The target was a DUF2116 family Zn-ribbon domain-containing protein from Bacteroidota, possibly a single domain of it, and the binder was a 77-residue minibinder.

Target sequence: MTEQTQQNLPDTGYRQCEVCGLSFEGRSDKRFCSDACRNANKRQVQRISSWQEPAFVEKVHRILRHNRQILKEKIKEEAKLIISKTDLIEAGFHFGYCTSLFSKEMNIYRFCYEYGWLEVENGKILLVKNERQIDL

Starting design: QNDYNSPNARIVYEGLKDEEEREKLIRRIRKLDEEDEEMVVNIYEDGDKIYVSVLLPGTLEEVEEKFREFLEEVENQ

In silico complex, binder last:
């Protein structure tokens, strides 16, 4: 019990975890049995909101797939490739859309699934492929 | 039309051979996750590597800026 207007007994009892459903002992305001379930709830809340999303969500998805196709076609079979930014502009690439960011060696790469890019000096773009960017 | 999207922001910490250093890093990251209700952090350990994935709300530019701030707080003691 943690309320000031009552005895100083702990305000505890058995609860059901809102994520996994298992019983656990805790304060009446504790919603999750562990940090893992708390984090899963954060992600689930974001996912549920997405189920009733505005129509722009499907458009974003199509842009991301379009970007991925462009990157794939440009890099072909190379592990890394430098191209001009103009090449991506002319292909209709949308620089503001990515599925993930990846920090490596003080650079932040942007990825559309497994294909990524990094803006470098002199109007050039470094293209990369990283299969771990599609790991769930 | 809304061009908002929320990419996962990721980093891998490597070469942390000292177990105590890895535990300190993970504690610092988990503390940041607890302090920010809008942030979702996932941590995966594999040997001396620590994989971190962060989901942040906002436009791409806002997400990148928040990710840089996150990295600074994790990496500065």
């Amino acid at each position: 019990m943690t309320e000031q207007t009552q005895q100083n007994l702990p305000d505890t009892g058995y609860r059901q975890c809102e994520v996994c459903g298992l019983s656990f002992e805790g304060r009446s305001d504790k919603r999750f049995c562990s940090d893992a379930c708390r984090n899963a709830n954060k992600r689930q809340v974001q996912r549920i909101s997405s189920w009733q999303e505005p129509a722009f969500v499907e458009k974003v998805h199509r842009i991301l797939r379009h970007n991925r196709q462009i990157l794939k076609e440009k890099i072909k079979e190379e592990a890394k490739l430098i191209i001009s930014k103009t090449d991506l502009i002319e292909a209709g690439f949308h620089f503001g859309y990515c599925t993930s960011l990846f920090s490596k060696e003080m650079n932040i790469y942007r990825f559309c699934y497994e294909y990524g890019w990094l803006e470098v000096e002199n109007g050039k773009i470094l293209l990369v492929k990283n299969e771990r960017q599609i790991d769930l | 039309q809304n061009d908002y999207n929320s990419p996962n922001a990721r980093i891998v910490y490597e070469g942390l051979k000292d177990e105590e250093e890895r535990e300190k890093l993970i504690r610092r990251i988990r503390k940041l996750d607890e302090e920010d209700e809008e942030m979702v952090v996932n941590i995966y350990e594999d040997g001396d590597k620590i994989y971190v994935s962060v989901l942040l709300p906002g436009t791409l530019e806002e997400v990148e800026e928040k990710f840089r701030e996150f990295l600074e707080e994790v990496e500065n003691q």

The binder's first strand lay alongside a target strand, with Asn8 and Arg10 pairing with the backbone of target Thr99, Leu101 and Ser103. Binder Pro7 rested on target Cys98, Thr99 and Ser100. From the binder's second helix, Leu60 covered target Gly96, Cys98 and Arg110, while Glu64 formed a salt bridge to that arginine and joined Phe67 and Arg68 around target Ile108.

All structures and binding changes described here were computed, not measured. Each variant was built on, and compared with, the best design so far, called the reference.

## Variant 1: R10N

The R10N variant gained predicted binding strength over the starting design. Like arginine, asparagine paired with the backbone of target Leu101 and Ser103 and hydrogen-bonded to Gln133. It gave up a bond to the Gln133 backbone but added one to the Leu101 backbone, which binder Pro7's new contact with Leu101 accompanied. A short amide may suit this spot by bonding close to the paired strands. R10N was carried forward.

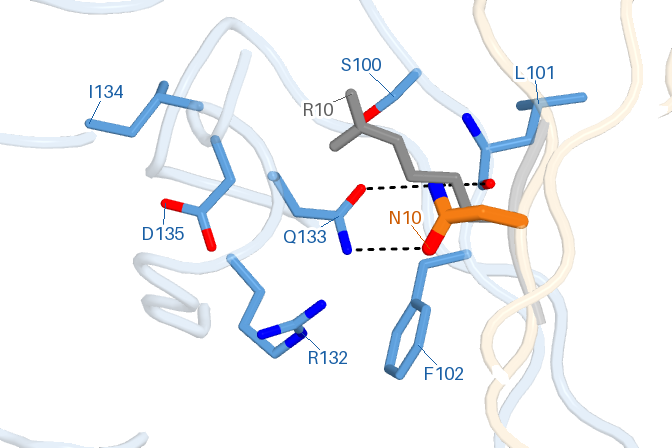
R10N near target Leu101, Phe102 and Gln133, with the old side chain gray, the new one orange and target residues blue. The close-ups each come from a single predicted structure, whose polar contacts are dashed; the discussion ignores those that don't recur across predictions.

## Variant 2: P7M and N10T

Predicted affinity following P7M and N10T turned out far lower. In the reference, Pro7 touched target Cys98, Ser100 and Leu101, and Asn10 bonded to Leu101, Ser103 and Gln133. The variant had no reliable placement on the target, so its contacts could not be read, and neither first-strand mutation could be singled out.

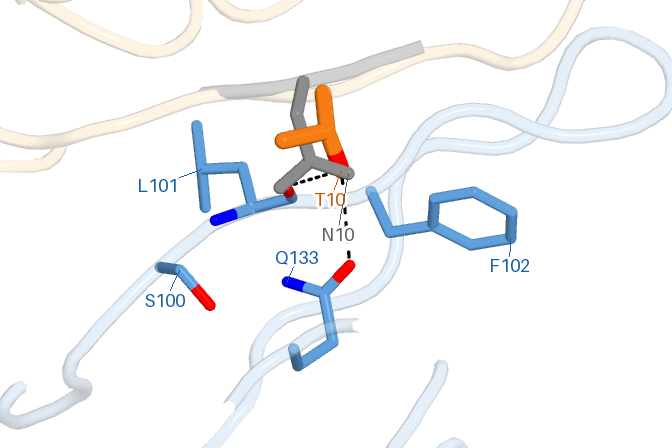
N10T beside target Ser100, Leu101, Phe102 and Gln133.

## Variant 3: N10H

N10H was predicted to be highly detrimental to binding. Histidine preserved the strand pairing and the bond to target Gln133, and leaned against Phe102, but lacked asparagine's extra bond to the Leu101 backbone. Arginine had lacked it too, so the rigid ring may also have fitted poorly here.

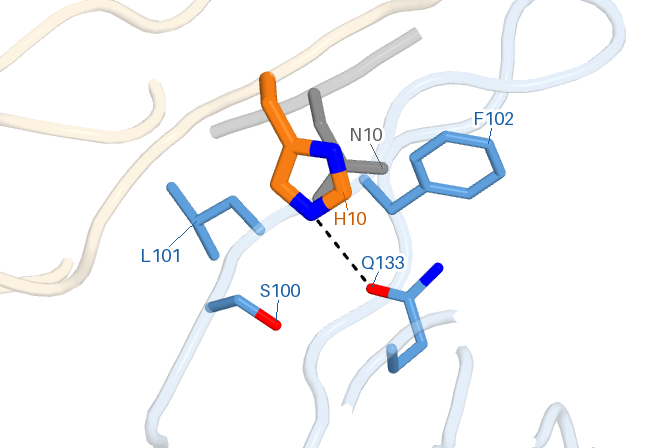
N10H beside target Leu101, Phe102 and Gln133.

## Variant 4: D33E

The modelled interaction strengthened with D33E. Neither aspartate nor the longer glutamate made lasting contact with the target from this site in the binder's first helix. Glutamate generally favors helices more, but the contacts did not explain the gain. D33E joined the reference.

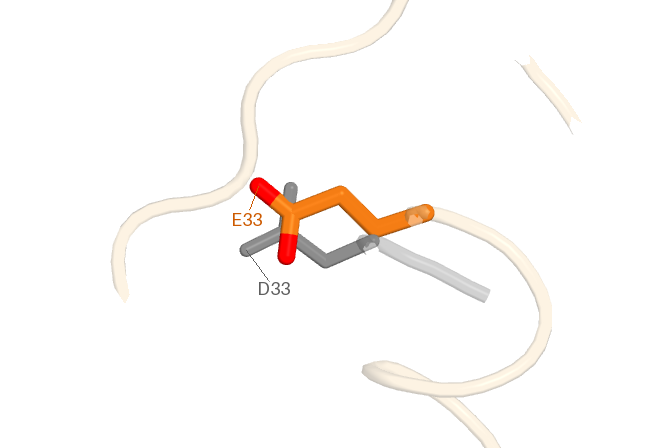
D33E, with no target residue near enough to draw.

## Variant 5: P7L and N8D

With P7L and N8D, computed affinity came out higher. Leucine kept proline's contacts with target Cys98, Ser100 and Leu101 and also reached Thr99. Asp8 still paired with the Leu101 backbone, but dropped asparagine's bond to Thr99 and its contact with Ser100.

Elsewhere, binder Tyr4 gained a hydrogen bond to the target's Cys98 backbone, while binder Leu60 left target Leu101 and binder Glu61 lost a salt bridge to target Arg110. Fuller nonpolar coverage by leucine was a plausible benefit, though the mutations' shares could not be separated. Both were carried forward.

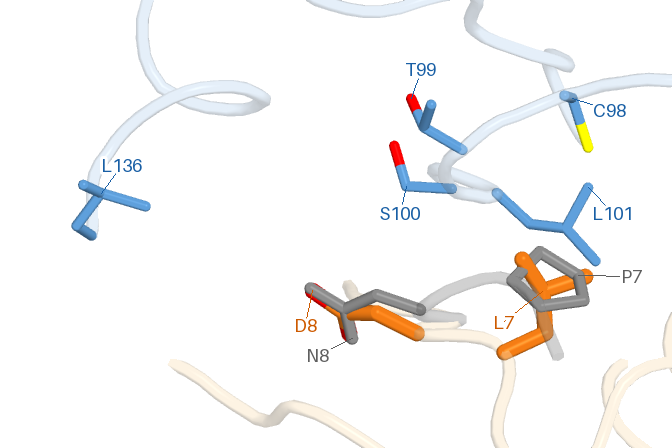
P7L and N8D along target Cys98, Thr99, Ser100 and Leu101.

## Variant 6: D8Q and L60M

Together, D8Q and L60M were predicted to harm binding severely. Gln8 retained the backbone bond to target Leu101, and Met60 occupied leucine's place against Gly96, Cys98 and Arg110. However, binder Asn10 lost its extra bond to Leu101, and binder Leu71 came away from target Ile108. This variant alone could not assign the loss to either mutation.

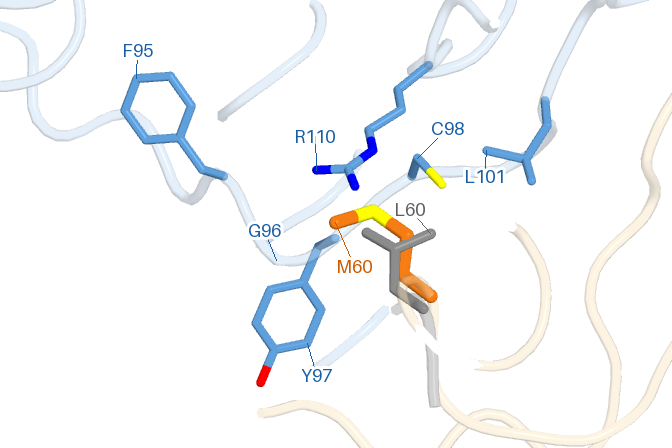
L60M near target Gly96, Cys98 and Arg110.

## Variant 7: N10V and L71T

The variant with N10V and L71T lost much of the reference's predicted strength, and no dependable binding arrangement emerged. Valine removed the amide from the position that had bonded to target Leu101 and Gln133. Threonine put a smaller, polar side chain where Leu71 had touched target Ile108. Either or both could have been responsible.

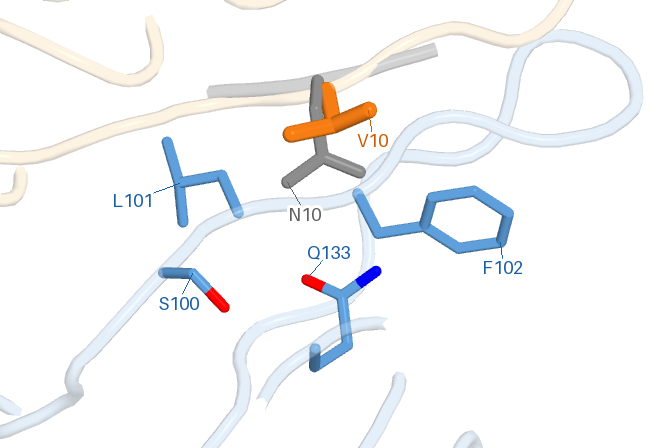
N10V near target Leu101 and Gln133, with the variant laid onto the earlier design's pose.

## Variant 8: N42S

Expected affinity after N42S was essentially unchanged. This position in the binder's second strand had no persistent target contact with either polar side chain, consistent with the neutral result. Asn42 stayed.

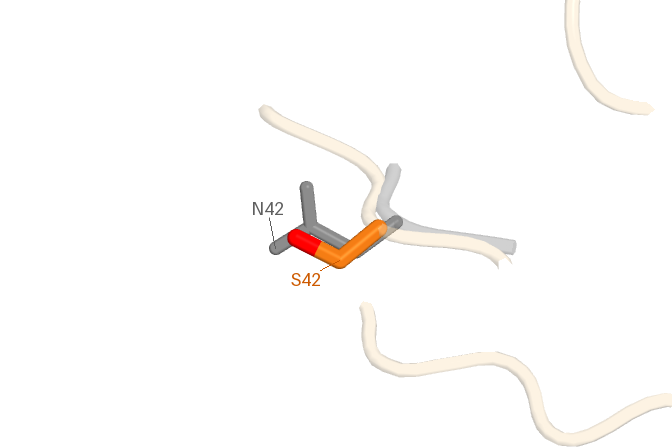
N42S, with no target residue within drawing range.

## Variant 9: N2S and E64D

Applied together, N2S and E64D were predicted to impair binding. In the binder's N-terminal loop, Ser2 kept asparagine's contact with target Tyr97 and added packing and a hydrogen bond at Gly96. Asp64 held the salt bridge to target Arg110 but no longer touched Ile108. Binder Leu7 and Leu71 lost target Leu101 and Ile108 respectively, while Asp8 gained target Ser100. The new contacts apparently did not offset the lost nonpolar packing.

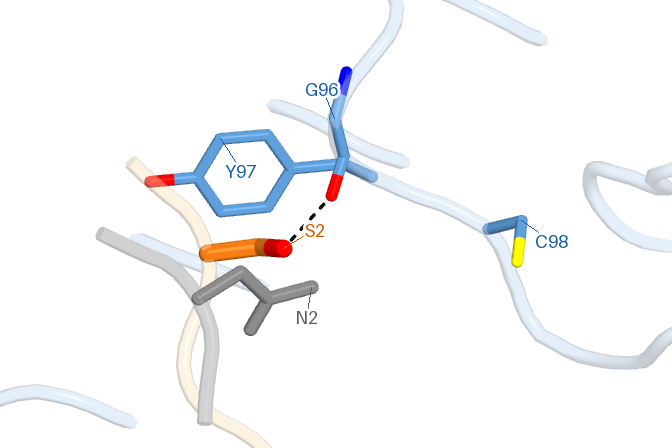
N2S beside target Gly96, Tyr97 and Cys98.

## Variant 10: N2V

The N2V variant roughly kept the reference's modelled strength. Valine lay against target Tyr97 as asparagine had, suggesting that this contact did not require a polar side chain. The mutation was not adopted.

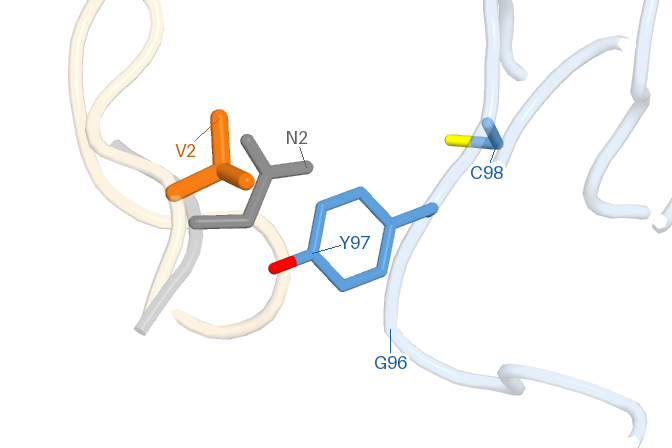
N2V beside target Gly96, Tyr97 and Cys98.

## Variant 11: L7Q

Predicted affinity fell sharply with L7Q. Leucine had spanned target Cys98 through Leu101, whereas glutamine touched only Cys98, and the binder shifted. Binder Tyr4 lost its bond to target Cys98 and Leu71 left target Ile108, although Asp8 picked up target Ser100. A polar amide seemed a poor substitute for leucine's hydrocarbon on this patch.

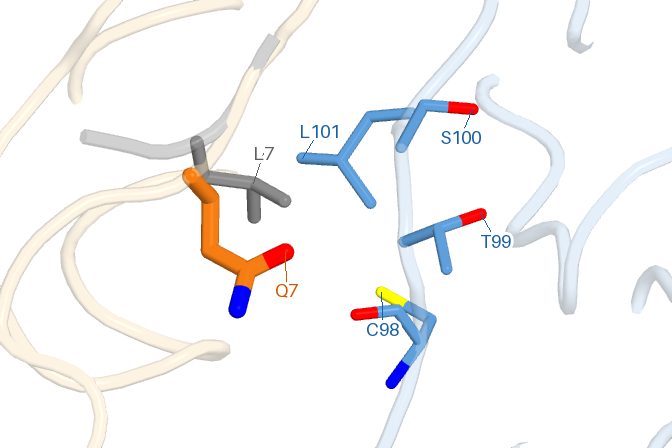
L7Q against target Cys98, Thr99, Ser100 and Leu101.

## Variant 12: E75D

E75D was predicted to be about neutral for binding and was not kept. Neither acid, late in the binder's second helix, steadily engaged the target. Binder Leu71 lost target Ile108 here too, suggesting that this loss alone explained little of the earlier declines.

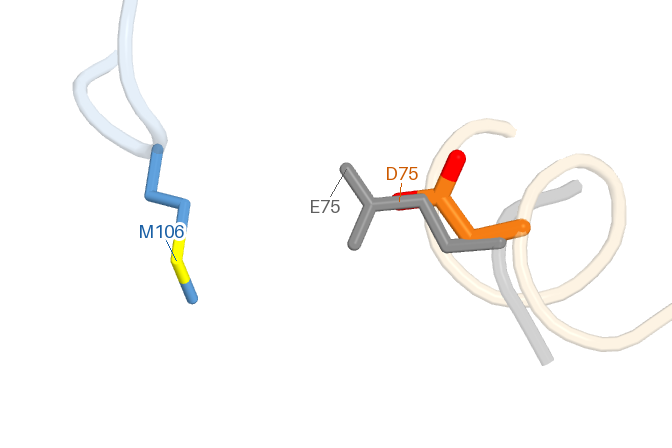
E75D near target Met106.

## Variant 13: E64D

With E64D alone, the computed interaction weakened. The salt bridge to target Arg110 again survived, while both residue 64 and binder Leu71 lost target Ile108; binder Leu60 gained target Leu101. Glutamate's extra methylene probably let it pack and pair charges at once. This mutation could thus account for the decline seen alongside N2S.

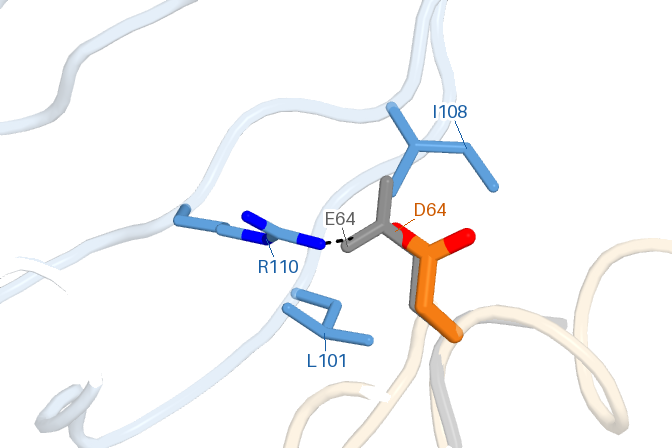
E64D among target Leu101, Ile108 and Arg110.

## Variant 14: L7F

Affinity following L7F was predicted to be lower. Of leucine's partners, phenylalanine retained only target Cys98. Binder Asn2 also left target Tyr97, while Leu60 gained target Leu101. The ring cost less than glutamine had, but hydrophobicity alone seemed insufficient: leucine's branched shape apparently fitted better.

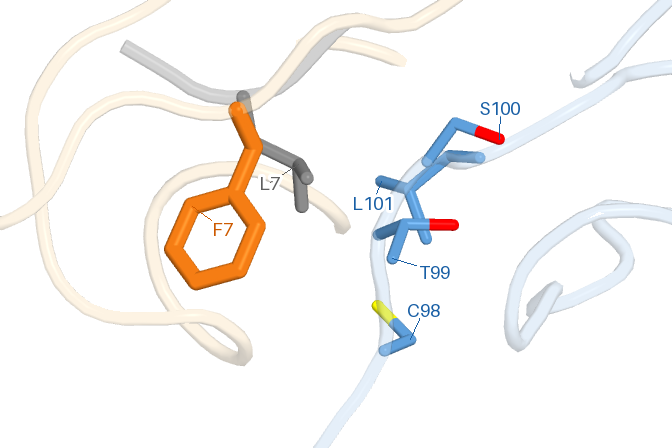
L7F against target Cys98, Thr99, Ser100 and Leu101.

## Variant 15: L60R

L60R was predicted to be very damaging to binding, leaving no credible docked arrangement. Leucine had nestled against target Gly96, Cys98 and Arg110. A long, positive side chain there may have been hard to bury and repelled by Arg110.

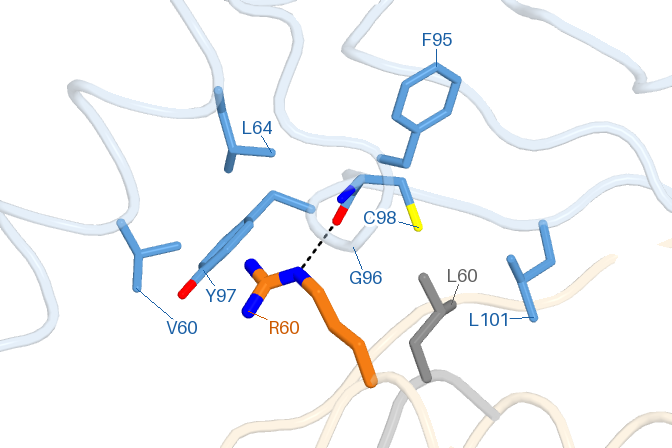
L60R near target Phe95, Gly96, Tyr97 and Cys98.

## Variant 16: D8Q

On its own, D8Q lost predicted strength against the reference. Backbone pairing with target Leu101 persisted and binder Glu64 gained contact with that residue, but Asn10 again lost its extra bond to it. The longer, neutral side chain may have subtly disturbed the strand. The drop was smaller than with L60M included, implying that methionine had added a cost of its own.

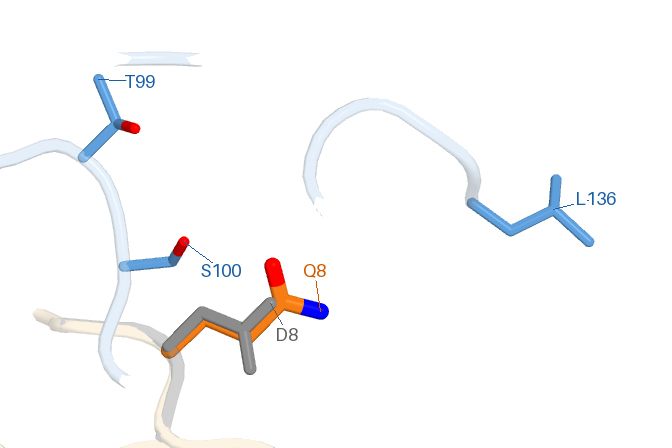
D8Q near target Thr99, Ser100 and Leu136, with the old binder laid onto the new pose.

## The final design and the target's preferences

The best design was variant 5, carrying P7L, N8D, R10N and D33E. It was predicted to bind far better than the start, through a confidently modelled interface.

Final design: QNDYNSLDANIVYEGLKDEEEREKLIRRIRKLEEEDEEMVVNIYEDGDKIYVSVLLPGTLEEVEEKFREFLEEVENQ

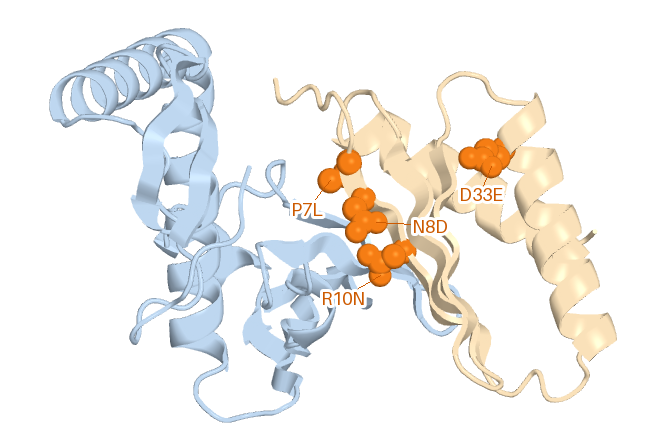
The final complex, with the target pale blue, the binder pale orange and side chains that differ from the start as orange spheres.

The predictions favored a binder strand paired with target Leu101 and Ser103. Position 7 did best with leucine spread across target Cys98 through Leu101, rather than glutamine or phenylalanine. At position 8, aspartate outperformed glutamine. Position 10 favored asparagine, bonding to the target's Leu101 backbone and Gln133. Histidine there was costly, while threonine and valine appeared only in poorly performing pairs.

On the second helix, the predictions favored leucine at 60, especially over arginine, and glutamate at 64, long enough to touch target Ile108 while pairing with Arg110. Binder Phe67, Arg68 and Leu71 completed the packing around target Ile108, though none was varied alone. Glutamate was preferred at 33 for reasons the contacts left open, and positions 2, 42 and 75 tolerated the single mutations tried.